Nanobody variants against a bacterial metallopeptidase domain

The target is a bacterial peptidase metallopeptidase domain-containing protein.

Target sequence: MSRKLLGLFISFAIAGLMQSSAFALDLRWQSNPILVCLPPNPNSTLMKQAFQEWQKVTKDKVTFNFLTADSCPNAKITVSYAPNKTKSLTSYSYRGNYFTKANIEMGLLTKEGNPAPKDVLLLLMEHEIGHAIGITGHTNTPKSVMQPTVKAGYTITNDSINEVYRLYK

Starting nanobody, numbered sequentially like the target: QVQLVESGGGLVQAGGSLRLSCAASGSSSSYDLIGWYRQAPGKQRELVAAIISYGIIAYADSVKGRFTLSRDNAKNTVYLQMNSLKPEDTAVYYCNVRSSYEYWGQGTQVTVSS

This is the structural model for those sequences.
Amino acid sequence: MSRKLLGLFISFAIAGLMQSSAFALDLRWQSNPILVCLPPNPNSTLMKQAFQEWQKVTKDKVTFNFLTADSCPNAKITVSYAPNKTKSLTSYSYRGNYFTKANIEMGLLTKEGNPAPKDVLLLLMEHEIGHAIGITGHTNTPKSVMQPTVKAGYTITNDSINEVYRLYK
Amino acid sequence: QVQLVESGGGLVQAGGSLRLSCAASGSSSSYDLIGWYRQAPGKQRELVAAIISYGIIAYADSVKGRFTLSRDNAKNTVYLQMNSLKPEDTAVYYCNVRSSYEYWGQGTQVTVSS
Repeated sequence: MSRKLLGLFISFAIAGLMQSSAFALDLRWQSNPILVCLPPNPNSTLMKQAFQEWQKVTKDKVTFNFLTADSCPNAKITVSYAPNKTKSLTSYSYRGNYFTKANIEMGLLTKEGNPAPKDVLLLLMEHEIGHAIGITGHTNTPKSVMQPTVKAGYTITNDSINEVYRLYK
Repeated sequence: QVQLVESGGGLVQAGGSLRLSCAASGSSSSYDLIGWYRQAPGKQRELVAAIISYGIIAYADSVKGRFTLSRDNAKNTVYLQMNSLKPEDTAVYYCNVRSSYEYWGQGTQVTVSS
């Protein structure tokens, strides 16, 4: 004599929680090279160097083409500079698992309100580019440019490089 | 514990605007994500706009340029400014906070008439 199990109602609740965690999206650019619009600004030389560092350390897994202009309607990544801000902002749009457009607004001040030194600013630019190519979180890896706070002497570490390889298989 | 109170939904004609607000209570905790999802009848809930980690704002492509997400840290409130609304934007909009746990608001209906 078999009794019907009550377990059917319990499994329904567990499935709902798993579906909620399954909505985290891995985003990547579909195009390669990724078209980048840099404004005609002295900081754009350093910003280009920051993009090229990601290309170098990933061994061309991500690659970039650059335009220098005030506006590039067809660019995938745009950059702007905020000389009076201490914080940077990466904003993007996506469709499915692909980015469609991103903007990096670079703050140029340290948290103390002084112009950021060039070596620190380069690392801050690398940090924001990491977000714009799909690294959505931060790491605790020592001296990683993808830590929440970046200091002189930091670098793009292997965990960040491996995340790019995971996203851009 | 975090409780989320949404407001600002309603009925609006196509081309109109609405501003949604989400006030978070008990929110001394940092967030991995705070933002808005929407669910239209018969469709899966989709991310509309979110602040993800400090310094990242994400938008669904269908709303980029029309919707603007902002945050008032002093009030622990996020706002979704929705401009140039289309009938396709008709949905229940849910505020979402993700940290150690995930929290959802009750939802607010947005209806865009043609």

All structures and binding effects here are computed, not measured, and may be mistaken.

Per the model, G55D/I57L/A58L probably enhances recognition of the target greatly. All three sites lie in the binder's CDR2, whose backbone hydrogen-bonds to the target strand from Thr90 to Tyr94. Binder Ala58 reached only target Tyr92, whereas Leu58 also covers Leu27, Ser93 and Tyr94. Binder Leu57 keeps its contact with target Leu89 and adds Ser91. Binder Asp55 gains a hydrogen bond to target His131, despite sitting near the like-charged Glu128. Fuller burial of the strand may explain the gain, but the binder also repositions and no substitution is isolated. This variant becomes the best design so far.

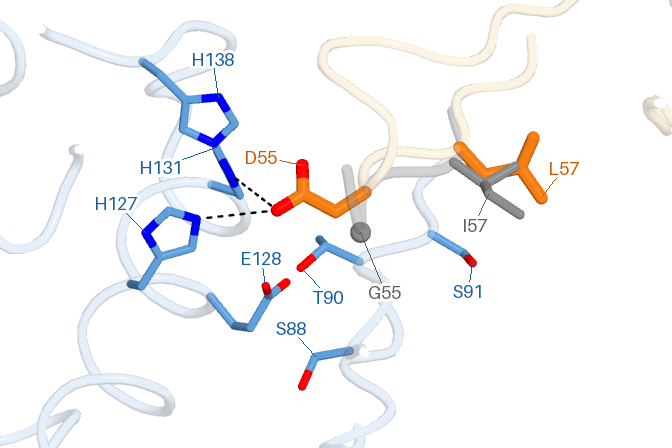
I57L and G55D near target Thr90, Ser91, Glu128 and His131, with old side chains gray, new ones orange and target residues blue. Throughout, dashed lines are the polar contacts of just the one model drawn; only those that persist from model to model count as bonds in the text.

With Y54K/L58D/Y101N in place, the binder is predicted to bind far worse, and the variant is dropped. No reliable complex emerges. Binder Tyr54 had no stable contact and Tyr101 only grazed the target's N-terminus. The likeliest cause is therefore binder Asp58, which offers a charge to a largely nonpolar patch that leucine covered.

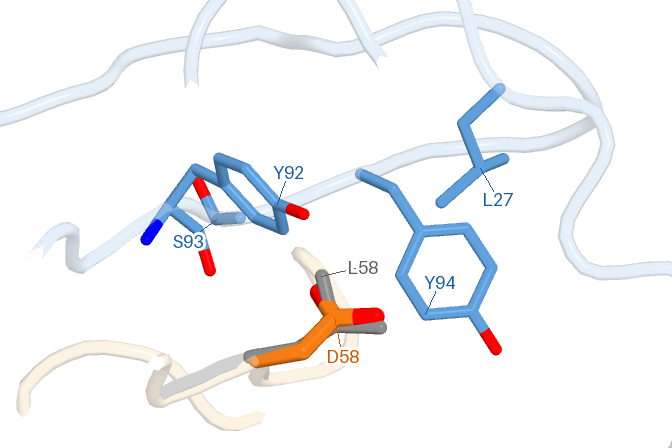
L58D, overlaid on the earlier pose, with target Leu27, Tyr92, Ser93 and Tyr94.

With I52R/D55N applied, modelled binding is sharply reduced, and neither substitution is kept. The model cannot place the binder with confidence. Binder Ile52 rested against target Thr136, where a long, charged arginine may fit poorly. Binder Asn55 would remove the repulsion with target Glu128, but any such benefit fails to rescue the pair.

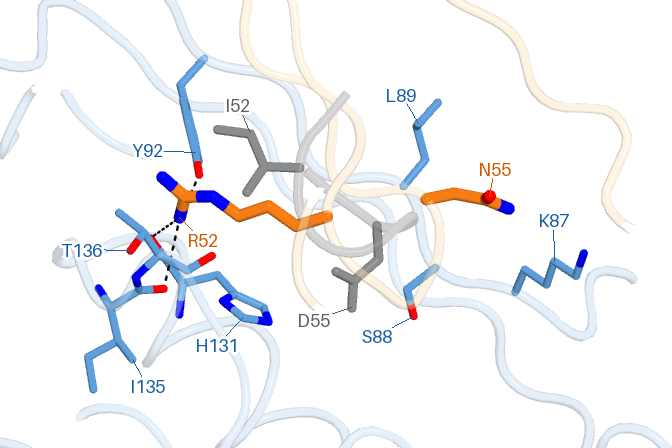
D55N and I52R with target Leu89, Tyr92, His131 and Thr136.

L33T/Y59I/Y101Q seems inconsequential for predicted binding, so the best design so far stands. Binder Ile59 keeps tyrosine's backbone hydrogen bonds to target Tyr92 and Tyr94 and adds contact with Ser93, which suggests that the ring is dispensable. Binder Thr33 just brushes target Ala22 and Phe23, and Gln101 gives up a marginal contact.

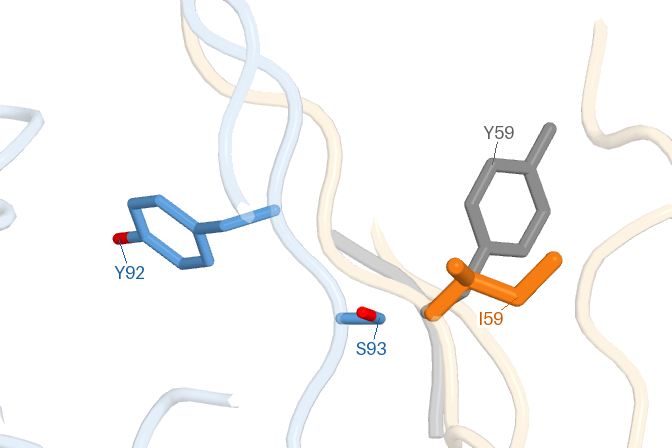
Y59I beside target Tyr92 and Ser93.

The Y54Q/E102M variant shows essentially unchanged binding in the model and is not adopted. In the binder's CDR3, Met102 lies against target Phe23, which glutamate only skimmed. Binder position 54 stays unengaged, and Ile52 picks up target Leu25 as the binder moves. These added nonpolar contacts bring no net gain.

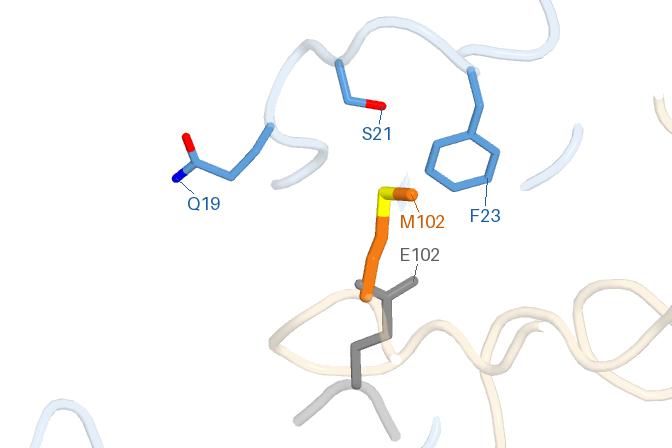
E102M near target Gln19, Ser21 and Phe23.

Versus the best design so far, L33R/Y54E is predicted to be the stronger binder, and both substitutions are carried forward. In the binder's CDR1, Leu33 had no lasting contact, but Arg33 reaches target Leu25, presumably with the hydrocarbon part of its long side chain. Binder Glu54 is as unengaged as the tyrosine was. The docking geometry also changes, so the new contact is at most a tentative explanation.

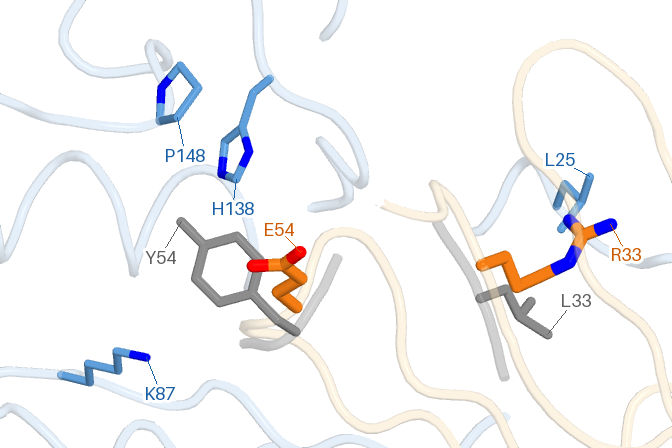
L33R and Y54E with target Leu25, Lys87, His138 and Pro148.

Per the model, I52H/R98L/Y101Q probably impairs recognition severely, and it is set aside. Binder His52 still meets target Thr136, while Leu98 loses arginine's faint contact with target Leu25 and Gln101 stays free. In the altered arrangement, binder Ser53 loses its hydrogen bond to the target Thr136 backbone, and binder Leu58 leaves target Ser93. A new salt bridge from binder Glu54 to target Lys87 apparently cannot compensate.

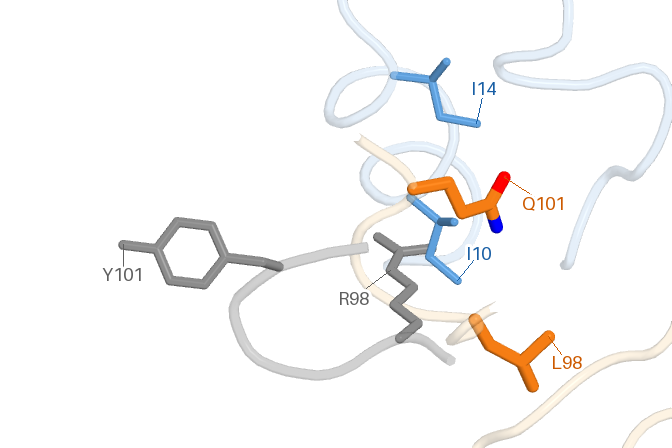
Y101Q and R98L, with the old binder overlaid on the new pose, near target Ile10 and Ile14.

With S27R/L58M/Y59G/Y101R in place, the binder is expected to bind much worse, and the variant is discarded. Binder positions 58 and 59 both lose their hold on the target strand, as does Lys64, and Ser53 loses its hydrogen bond. Flexible glycine may loosen the backbone pairing, with methionine too pliable to hold it in place. Binder Arg101 now touches target Ala24 and forms a salt bridge with Asp26, though close to the like-charged Arg166. Binder Arg27 finds no partner.

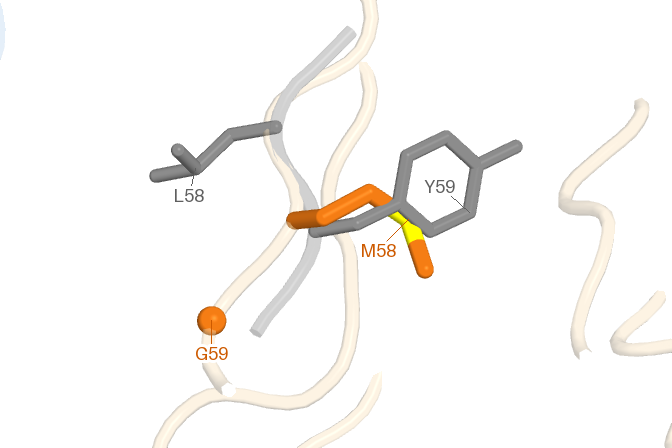
L58M and Y59G, with the old binder overlaid on the new pose and no target residue near enough to draw.

With I34L/I56V/Y101R applied, predicted binding is maintained, and the best design so far is retained. Binder Val56 keeps isoleucine's contacts with target Tyr92 and His131 but no longer reaches Thr136, so some bulk here appears expendable. Binder Leu34 and Arg101 have no stable contacts. Elsewhere, binder Ser53 gains target His138 while binder Tyr37 loses target Phe23.

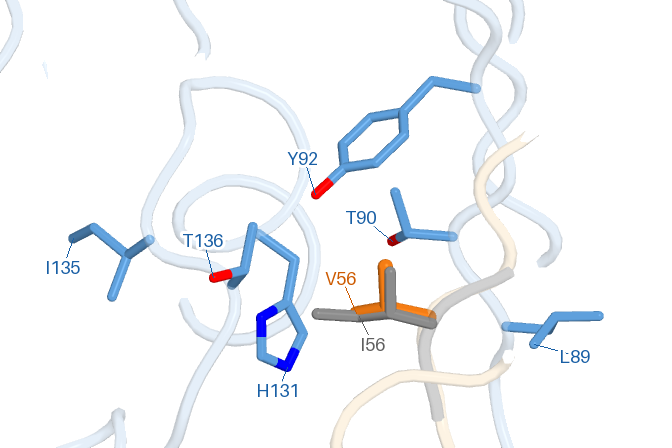
I56V among target Tyr92, His131 and Thr136.

L57I/L58Y/Y101W appears highly unfavorable to modelled binding and is not kept. No dependable binding mode is found. Binder position 101 was not engaged, and the starting design docked with Ile57. Suspicion thus falls mainly on binder Tyr58, whose rigid ring may not fit where leucine nestled among target Leu27, Tyr92 and Tyr94.

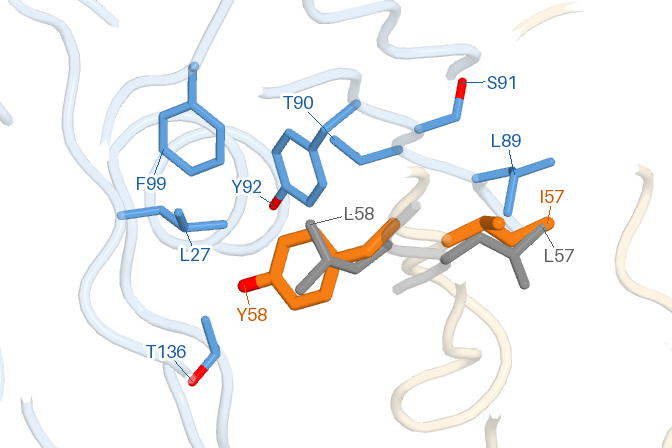
L58Y and L57I with target Leu27, Leu89, Ser91 and Tyr92.

The D55V/L58Q/Y59Q variant shows far poorer binding in the prediction and is dropped. Its placement is unresolved. In the best design so far, binder Asp55 hydrogen-bonds to target His127, His131 and His138, which valine's side chain cannot do. Binder Gln58 also brings a polar amide to the leucine site, and Gln59 alters a strand-pairing residue, so several causes are possible.

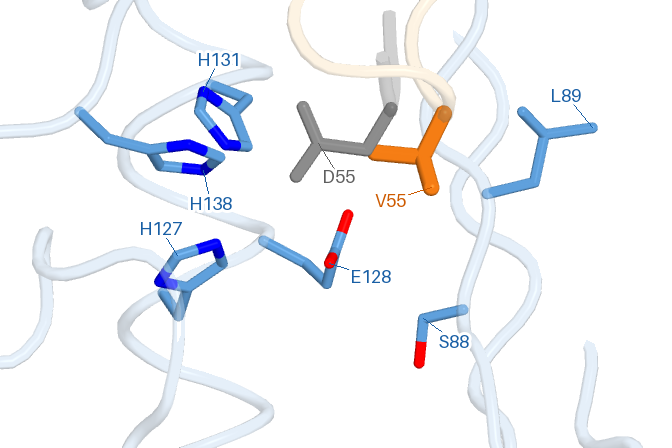
D55V beside target His127, Glu128, His131 and His138.

Versus the best design so far, D32K/I56S/S99L/Y101R is predicted to bind more strongly, and all four substitutions are carried forward. Binder Ser56 touches only target Tyr92, giving up isoleucine's contacts with His131 and Thr136. The other three positions have no stable contact before or after. As the binder resettles, its framework Arg45 meets target Phe23 and its Asp55 loses the hydrogen bond to target His127. These contacts do not readily explain the gain.

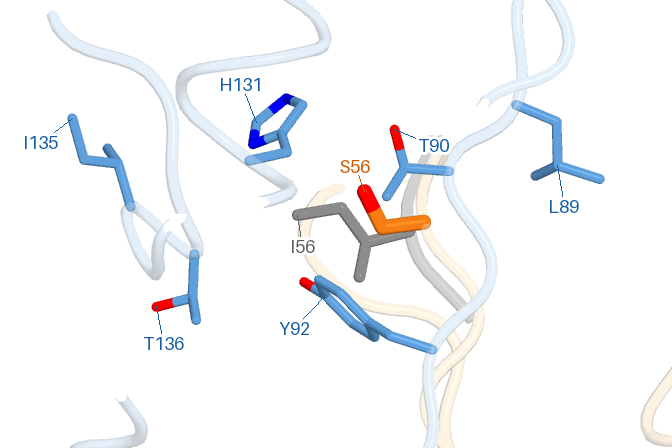
I56S with target Thr90, Tyr92, His131 and Thr136.

Per the model, I52L/S56D/L58S probably damages recognition badly, and it is set aside. The complex cannot be modelled reliably. Binder Ser58 is presumably too small and polar to cover leucine's patch. Binder Asp56 adds a second negative charge next to Asp55, and Leu52 changes the shape presented to target Thr136.

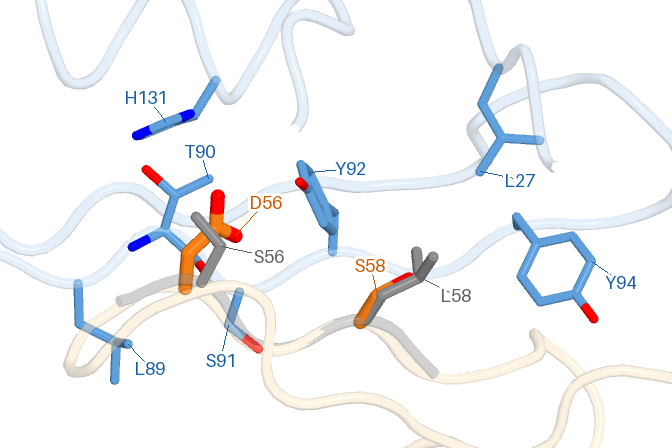
L58S and S56D, overlaid on the earlier pose, with target Leu27, Tyr92, Tyr94 and His131.

With S53T/L57I in place, the binder is computed to bind far worse, and neither substitution is kept. Binder Thr53 contacts target Gly137 and His138 but lacks serine's hydrogen bond to the Thr136 backbone. Binder Ile57 preserves the strand pairing but loses target Ser91. Binder Ser56 also leaves target Tyr92, although binder Asp55 regains target His127. Both new residues branch next to the backbone, which may disturb a close fit.

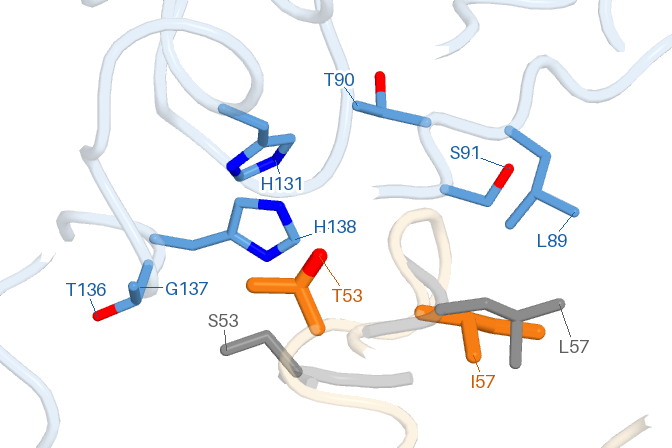
L57I and S53T with target Leu89, Ser91, Thr136, Gly137 and His138.

With S56Y/L57G/Y59P applied, predicted binding is greatly reduced, and the variant is discarded. No trustworthy complex results. Proline lacks the amide hydrogen, so binder Pro59 could not make both backbone bonds to target Tyr92 and Tyr94. Binder Gly57 removes the side chain that covered target Leu89 and Ser91, and binder Tyr56 may crowd its site.

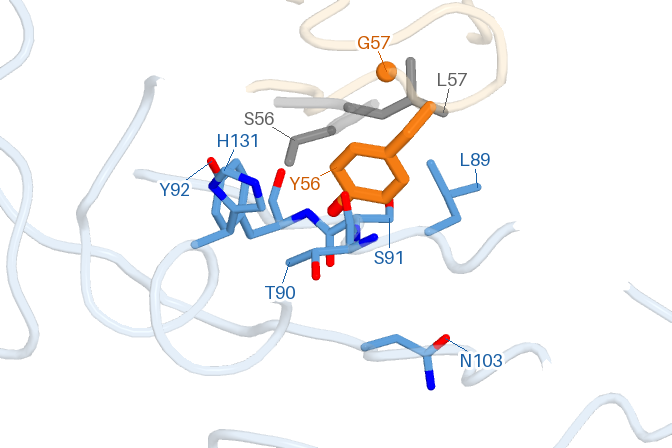
S56Y and L57G, overlaid on the earlier pose, with target Leu89, Ser91, Tyr92 and His131.

D55E/S56N/L57Y/R98K seems very unfavorable to predicted binding and is not adopted. Binder Glu55 trades a hydrogen bond to target His138 for bonds to His127, His131 and the Thr90 backbone, still near Glu128. Binder Asn56 adds target Thr90 and His131, binder Tyr57 keeps leucine's contacts, and binder Lys98 stays free. The interface looks richer, so the contacts leave this loss unexplained.

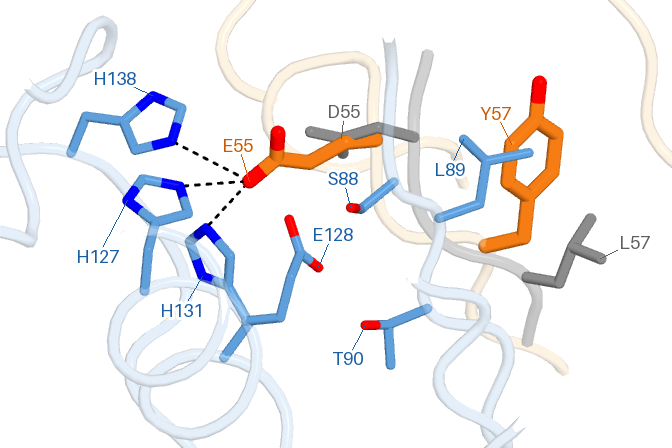
D55E and L57Y with target Leu89, Thr90, His127, Glu128, His131 and His138.

The S53E/L57W/L58Y/R101M variant shows much poorer binding in the model and is dropped. Its docking is uncertain. Large rings at binder positions 57 and 58 may obstruct the strand pairing, and binder Glu53 cannot donate serine's side-chain hydrogen bond to target Thr136. Binder position 101 had no contact to lose.

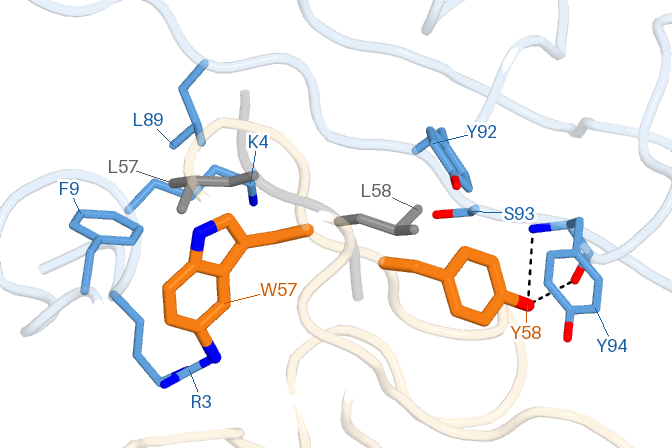
L58Y and L57W with target Leu89, Tyr92, Ser93 and Tyr94.

The best design overall carries D32K/L33R/Y54E/G55D/I56S/I57L/A58L/S99L/Y101R. It is predicted to bind far better than the start, with a confidently modelled interface.

Final sequence: QVQLVESGGGLVQAGGSLRLSCAASGSSSSYKRIGWYRQAPGKQRELVAAIISEDSLLYADSVKGRFTLSRDNAKNTVYLQMNSLKPEDTAVYYCNVRLSREYWGQGTQVTVSS

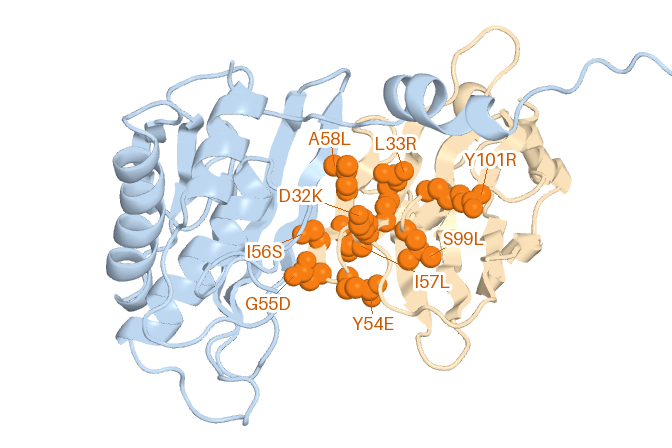
The final complex, with the target pale blue, the binder pale orange and side chains that differ from the start as orange spheres.

The predictions favor a binder that pairs its backbone with target Thr90, Tyr92 and Tyr94 through positions 57, 59 and 61, with leucines at 57 and 58 covering that strand. Every variant that replaced either leucine fared far worse, though always alongside other substitutions. Binder position 59 accepts tyrosine or isoleucine, while variants with glycine, glutamine or proline there did poorly.

The model also favors binder Ile52 and Ser53 against target Thr136, and Asp55 beside the target histidines despite nearby Glu128. Binder position 56 accommodates isoleucine, valine or serine. The binder's framework completes the interface: Asp61 forms a salt bridge with target Arg95, Leu47 meets target Leu25 and Tyr94, and Tyr37, Arg45 and Trp104 surround target Phe23. CDR3 makes no stable contact in the final design. The predictions argue against polar or aromatic residues at binder position 58, against weakening the paired backbone, and against assuming that extra contacts mean tighter binding.